Mutations in a minibinder against a hemerythrin domain-containing protein from Actinomycetota

Target sequence: MSSAVAVDAPAAAWASLDPSELVDHIDTVHHRYLWAELPRISALVDKIATVHGERHPELFEVQRLHGELRADLEPHLTREEQELFPRIRQLAEAVDSSSVWTRDLAAQIDALMGEHETVGALLDDLRRVTSGYSVPGDGCASYAACYRALAELEADTHLHVHKENNLLFPAVRSQAAG

Starting binder sequence: MKYEEYFLKYLLDEISKLNSKKARIKFFKNLLGMSKEKAEDYMKKLKEVIRKNDIKNKESLIKELEEIYEEMK

This is the structural model for those sequences.
Amino acid sequence: MSSAVAVDAPAAAWASLDPSELVDHIDTVHHRYLWAELPRISALVDKIATVHGERHPELFEVQRLHGELRADLEPHLTREEQELFPRIRQLAEAVDSSSVWTRDLAAQIDALMGEHETVGALLDDLRRVTSGYSVPGDGCASYAACYRALAELEADTHLHVHKENNLLFPAVRSQAAG
Amino acid sequence: MKYEEYFLKYLLDEISKLNSKKARIKFFKNLLGMSKEKAEDYMKKLKEVIRKNDIKNKESLIKELEEIYEEMK
Repeated sequence: MSSAVAVDAPAAAWASLDPSELVDHIDTVHHRYLWAELPRISALVDKIATVHGERHPELFEVQRLHGELRADLEPHLTREEQELFPRIRQLAEAVDSSSVWTRDLAAQIDALMGEHETVGALLDDLRRVTSGYSVPGDGCASYAACYRALAELEADTHLHVHKENNLLFPAVRSQAAG
Repeated sequence: MKYEEYFLKYLLDEISKLNSKKARIKFFKNLLGMSKEKAEDYMKKLKEVIRKNDIKNKESLIKELEEIYEEMK
């Protein structure tokens, strides 16, 4: 089985973006991808679990884990889009920021980083239960498409969270402290 | 467990699947599009994880990571 590689713009295109520009990048590349792919992958998993689940009972675990991933990720995306990202855009425009406002922002970032830990654990479990997305010998095209989509989801999500945890959030904290 | 440990575990798994130095360099170049400061921090963390784990050819892999980092500077 070929290794999944995240589909993304060249790193030079996003690595030096300021926080407001990086938010737009994450929203249009990673959040748009997740809103489209999470339900599509559910449909693929449901299909192959129905057809192959008796012979491959681990598919019911894939189904459960993907459902848990959606239950955590979709509200997480919503909070970022509706609460955090607008505040980051406002910070880029503000001349004055109160230390109370910036401490509330830091606490929100801490909470979102904690949610990323749960997402990381679910992705690790999906990789383990699928044996690294290895399609069994009696698998069909839908089976292969599902596991390829899951591998792409893991790769995209790791890159997405990396951009947030290690590029966006530190830059926001530094800007707010300044 | 901190998210960073899941990410590094994922990276080690992906590296183990790559058959050549060129493929591993390409993989890391795509990853190291992060800021210069964060790239330095990440290379330090990656080297730590590689040394702590019983990874085949770990010193060669560390050298490849350092070459990739120097190429990006």

Every structure and outcome described here came from computational prediction, and none was measured in an assay.

1. Relative to the starting design, the first baseline, p.Tyr3Lys + p.Phe7Arg was predicted to impair binding severely. In the binder's first helix, Tyr3 had packed against target His116, Glu117, Gly120, His158 and Val161 and hydrogen-bonded to His158, while Phe7 had rested on target His158 and His162. The mutant could not be placed reliably on the target. Flexible, charged chains were probably poor substitutes for two flat rings, although their separate effects were unknown.

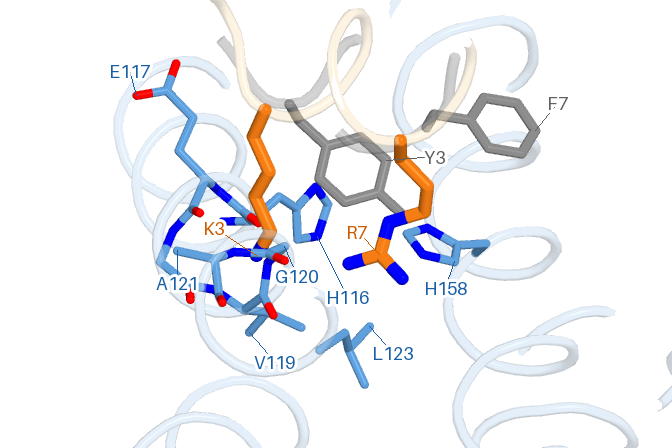
p.Tyr3Lys + p.Phe7Arg laid onto the baseline pose near target His116, Glu117, Gly120 and His158, with old side chains gray, new ones orange and target residues blue. These views use one predicted model apiece and draw its polar contacts as dashes; the discussion ignores those that don't recur across predictions.

2. A large loss of predicted binding also followed p.Tyr3Ala + p.Phe7Arg, which yielded no dependable pose. Alanine's methyl group could neither span the patch that binder Tyr3 had covered nor form its hydrogen bond. Because Arg7 appeared in both mutants, however, it could have accounted for both losses.

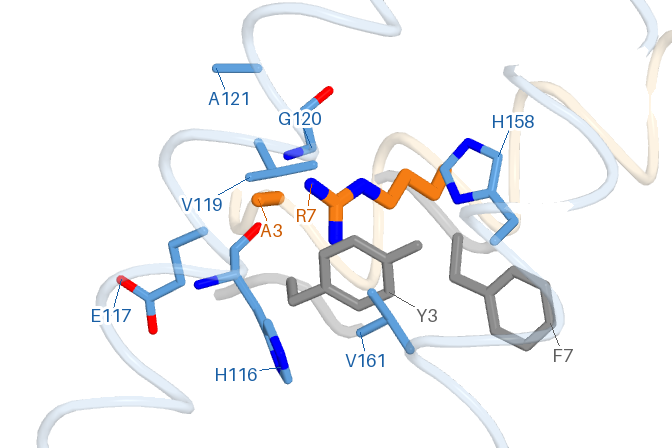
p.Tyr3Ala + p.Phe7Arg laid onto the baseline pose near target His116, Glu117, His158 and Val161.

3. The pair p.Phe7Asp + p.Asp13Asn was predicted to impair binding greatly, again leaving the binder's placement uncertain. Aspartate removed the ring that had lain against target His158 and His162. Further along the first helix, asparagine removed the charge behind Asp13's salt bridge to target Arg127. Either loss might have been responsible.

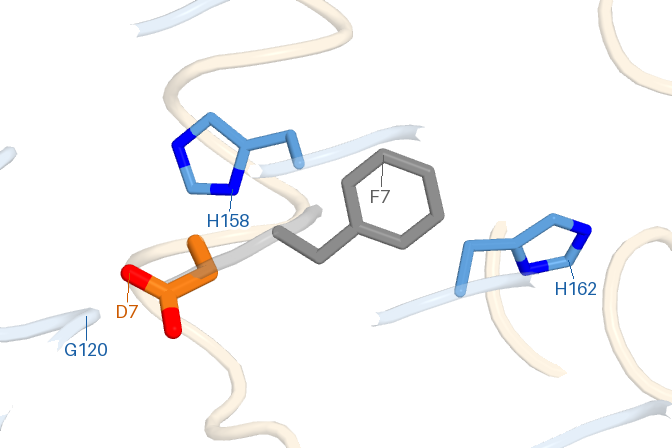
p.Phe7Asp laid onto the baseline pose near target Gly120, His158 and His162.

4. Binding was predicted to improve with p.Tyr10Trp + p.Leu31Phe, and this mutant became the baseline. Trp10, in the first helix, met the same target residues as the tyrosine had: Glu154, Ala155 and His158. In the second helix, Leu31 had grazed target Trp14 and His162, whereas Phe31 made no lasting contact; binder Tyr42 also stopped packing against target Asn166. The larger indole ring may have covered its patch more fully, but neither mutation was tried alone.

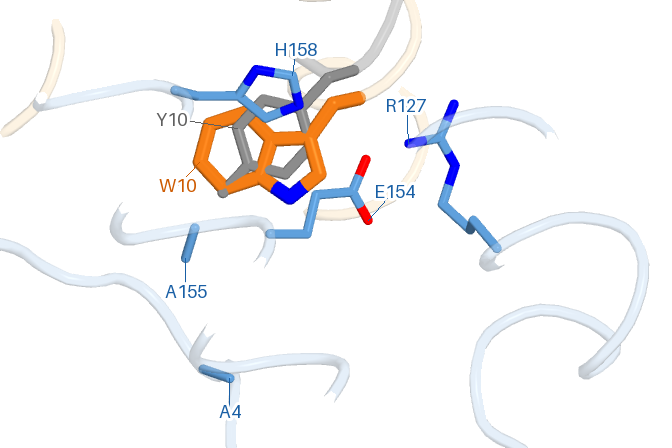
p.Tyr10Trp beside target Arg127, Glu154, Ala155 and His158.

5. Predicted binding was essentially unchanged by p.Asn30Ser, so the baseline stayed. Asn30, in the second helix, had no persistent target contact, and serine only brushed target Ala11, Trp14 and Leu159. Binder Asp13 lost its packing on target Arg127, and binder Tyr42 lost a hydrogen bond to target Asn166. Exchanging one small polar residue for another apparently mattered little here.

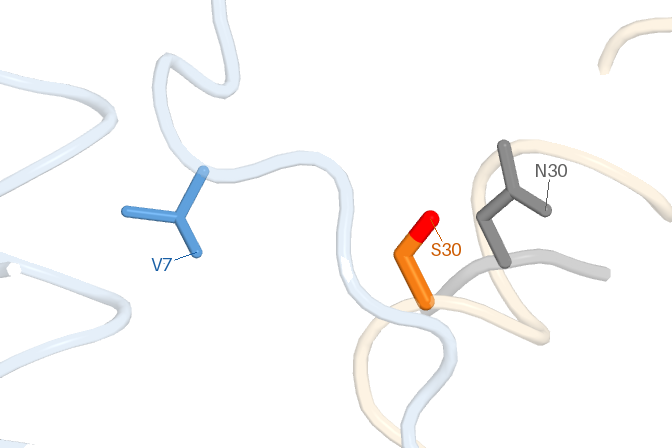
p.Asn30Ser with target Val7.

6. The mutant p.Phe27Tyr + p.Asn30Tyr left predicted binding about where it was and was not kept. In the second helix, Phe27 had lain against target Val5; Tyr27 instead met target Val7 and hydrogen-bonded to the backbone of target Ser3. Tyr30 packed against target Ala6 and Ala9, and binder Lys26 reached target Val7. All these new contacts involved the target's N-terminal stretch, and together they brought no net benefit.

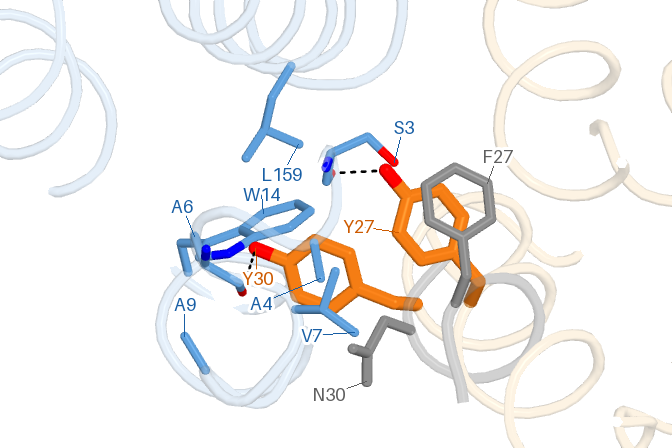
p.Phe27Tyr + p.Asn30Tyr near target Ser3, Ala6, Val7 and Ala9.

7. With p.Lys2His, the prediction showed no appreciable change, and the baseline stood. Both side chains, in the loop at the binder's N-terminus, made only glancing contact with target Glu117. A hydrogen bond from binder Glu14 to target Ser3 disappeared at no evident cost.

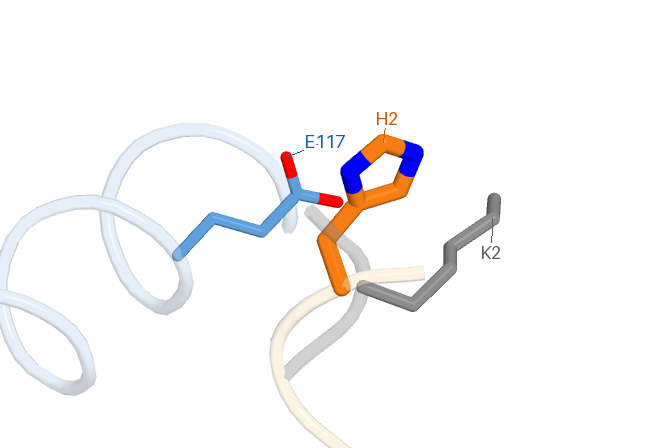
p.Lys2His beside target Glu117.

8. The combination p.Trp10Asn + p.Phe27Val was predicted to impair binding sharply, and no trustworthy pose emerged. Asparagine was much too small to replace the indole against target Glu154, Ala155 and His158, while valine removed the ring that had met target Val5. The result was consistent with a need for an aromatic residue at binder position 10, though Val27 may have contributed.

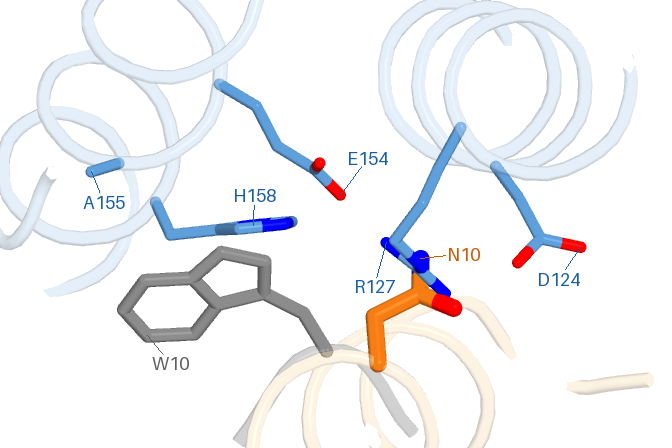
p.Trp10Asn laid onto the baseline pose near target Arg127, Glu154, Ala155 and His158.

9. On its own, p.Tyr3Phe was predicted to impair binding, though less drastically. The ring still packed against target His116, Glu117, Gly120, His158 and Val161, but without the hydroxyl it lost the hydrogen bond to His158. Binder Asp13 also stopped packing on target Arg127. Since only one oxygen atom had been removed, this comparison suggested that the hydrogen bond was valuable in itself.

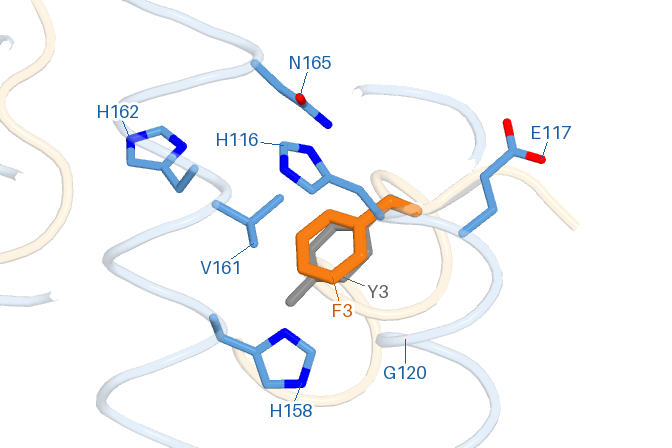
p.Tyr3Phe among target His116, Glu117, Gly120, His158 and Val161.

10. The single mutation p.Asn30Tyr was predicted to improve binding greatly and was carried forward as the new baseline. Where asparagine had made no lasting contact, Tyr30 packed against target His158 and Leu159. Its hydroxyl hydrogen-bonded to the backbone of target Ala155, and its own backbone bonded to target His162. The pose shifted, bringing binder Lys29, Leu32 and Met34 against target Leu159, Trp14 and Asn166, respectively. Binder Tyr3 gave up its packing on target His158, and binder Glu14 its bond to target Ser3. A long ring with a polar tip seemed to anchor the second helix. In mutant 6, the same tyrosine had settled elsewhere, so its benefit evidently depended on the residue at binder position 27.

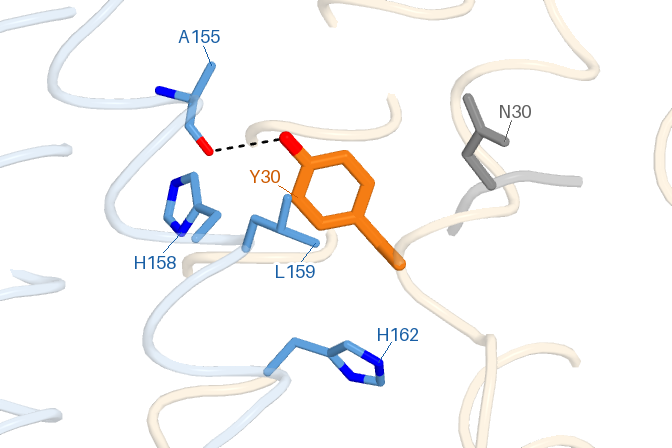
p.Asn30Tyr against target Ala155, His158, Leu159 and His162, with the old binder laid onto the new pose.

11. Against this baseline, p.Lys36Leu was predicted to impair binding substantially. Neither side chain, in the third helix, held a contact with the target. Nevertheless, binder Tyr30 lost its bond to the backbone of target Ala155, and binder Leu32 left target Trp14. The effect appeared indirect, and the contacts did not reveal its origin.

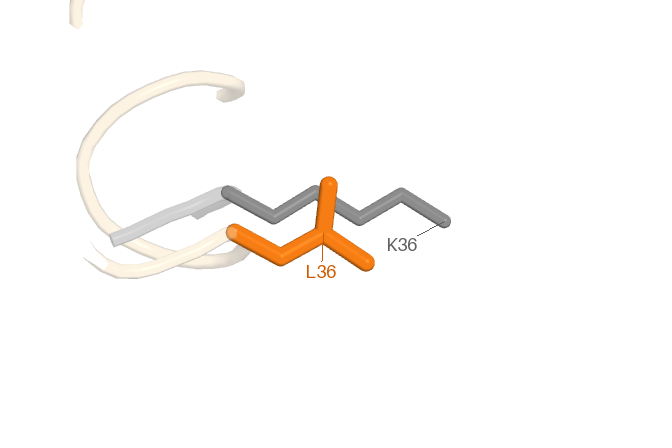
p.Lys36Leu, with no target residue close enough to be drawn.

12. Predicted binding fell steeply with p.Met34Gln. Met34, in the loop after the second helix, had packed against target His162 and Asn166; glutamine, similar in length but more polar, held neither. In the shifted pose, binder Lys29 left target Leu159, and binder Tyr30 lost its Ala155 bond and His158 packing. Binder Tyr3 and Phe7 gained packing on target His158 and His162, respectively, and binder Lys26 formed a salt bridge to target Asp8, without making up the loss. Methionine's nonpolar chain probably helped seat the loop.

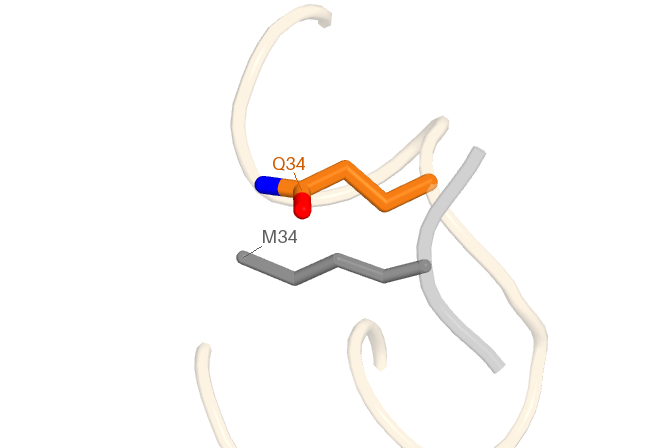
p.Met34Gln with the old binder laid onto the new pose and no target residue close enough to be drawn.

13. The mutation p.Lys2Ser was predicted to impair binding heavily. Serine, like lysine, only grazed target Glu117, yet the pose moved. Binder Phe27 gained contact with target Val5, while binder Lys29 left target Leu159 and binder Tyr30 lost its hold on target Ala155 and His158. Local contacts did not explain this, and histidine had been tolerated here on the previous baseline.

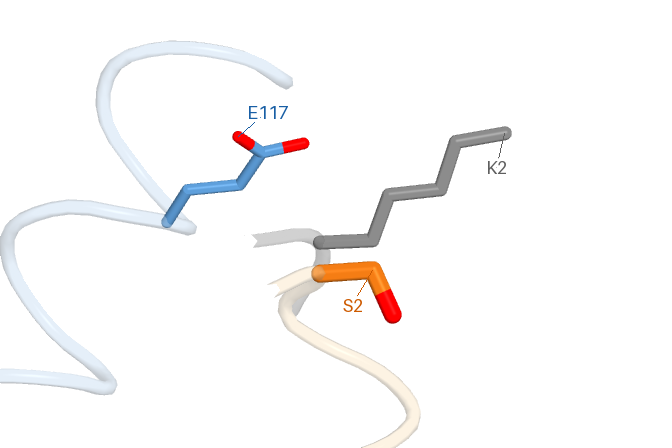
p.Lys2Ser beside target Glu117.

14. For p.Tyr30Ser + p.Asn57Gly, the prediction was a large impairment of binding. Ser30 merely brushed target Ala11 and Trp14, forfeiting the tyrosine's packing and both hydrogen bonds, while loop position 57 made no lasting target contact before or after. As the pose shifted, binder Phe31 took over contacts with target His158, Leu159 and His162, but binder Lys29, Leu32 and Met34 lost theirs with Leu159, Trp14 and His162, respectively. Removing the tyrosine was the likelier cause, given mutant 10, although glycine could have contributed.

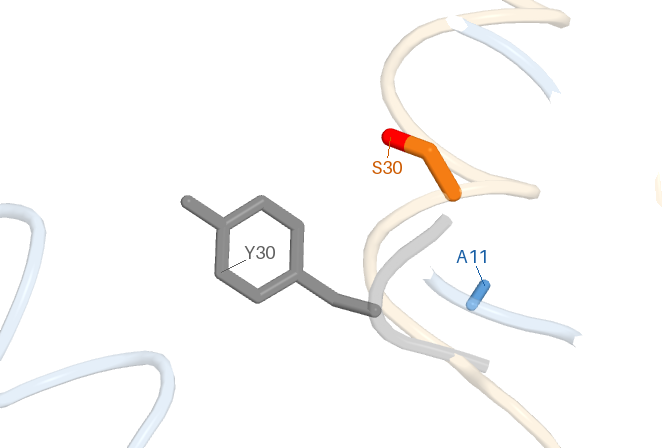
p.Tyr30Ser near target Ala11, with the old binder laid onto the new pose.

15. A major drop in predicted binding accompanied p.Glu37Ile. Glu37, in the third helix, had no stable target contact, and isoleucine scarcely reached target Asn166. The pose changed: binder Tyr3, Tyr30 and Met34 gained packing on target His158, Ala11 and Trp14, respectively. Meanwhile, binder Lys29 left target Leu159, and Tyr30 again lost its Ala155 bond and His158 packing. Why the mutation displaced them was unclear.

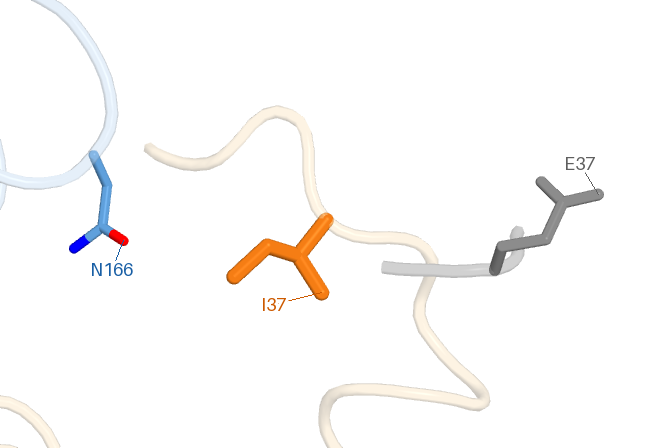
p.Glu37Ile near target Asn166, with the old binder laid onto the new pose.

The best design overall was mutant 10, which carried p.Tyr10Trp + p.Asn30Tyr + p.Leu31Phe. It was predicted to bind far better than the starting design, with a confidently modelled interface.

Final binder sequence: MKYEEYFLKWLLDEISKLNSKKARIKFFKYFLGMSKEKAEDYMKKLKEVIRKNDIKNKESLIKELEEIYEEMK

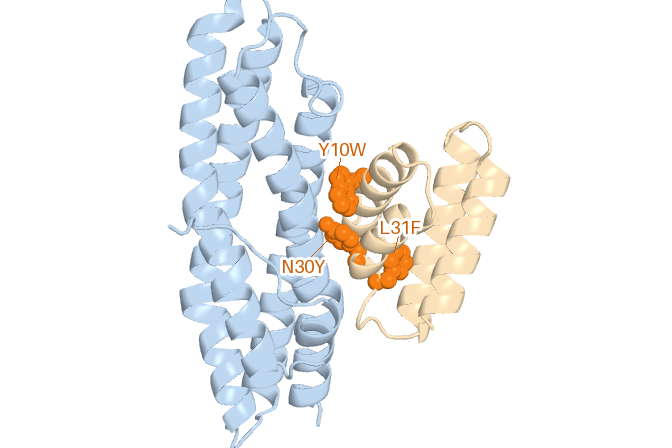
The final complex, with the target pale blue, the binder pale orange and side chains that differ from the start shown as orange spheres.

For this target, the predictions favored aromatic side chains gathered around its His158. Single mutations supported tyrosine at binder positions 3 and 30, where the rings packed and the hydroxyls bonded to target His158 and the Ala155 backbone, respectively. They also supported methionine over glutamine at position 34, against target His162 and Asn166. Binder Phe7 and Trp10 looked favorable, but only on the evidence of paired mutations.

Around this core, binder Tyr6 covered target Gly120, Ala121 and Asp124, binder Lys29 met target Leu159, and binder Leu32 lay against target Ala11 and Trp14. Salt bridges joined binder Lys9 to target Asp124, and binder Asp13 and Glu14 to target Arg127, although binder Lys17 placed a like charge near that arginine. None of these binder positions was mutated alone.

The predictions disfavored mutants that replaced the core rings with small or charged residues. They also disfavored serine at binder position 2 and aliphatic replacements for Lys36 or Glu37, despite little direct contact. Every mutant that lost the bond from binder Tyr30 to target Ala155 was predicted to bind much worse, whatever contacts it gained elsewhere.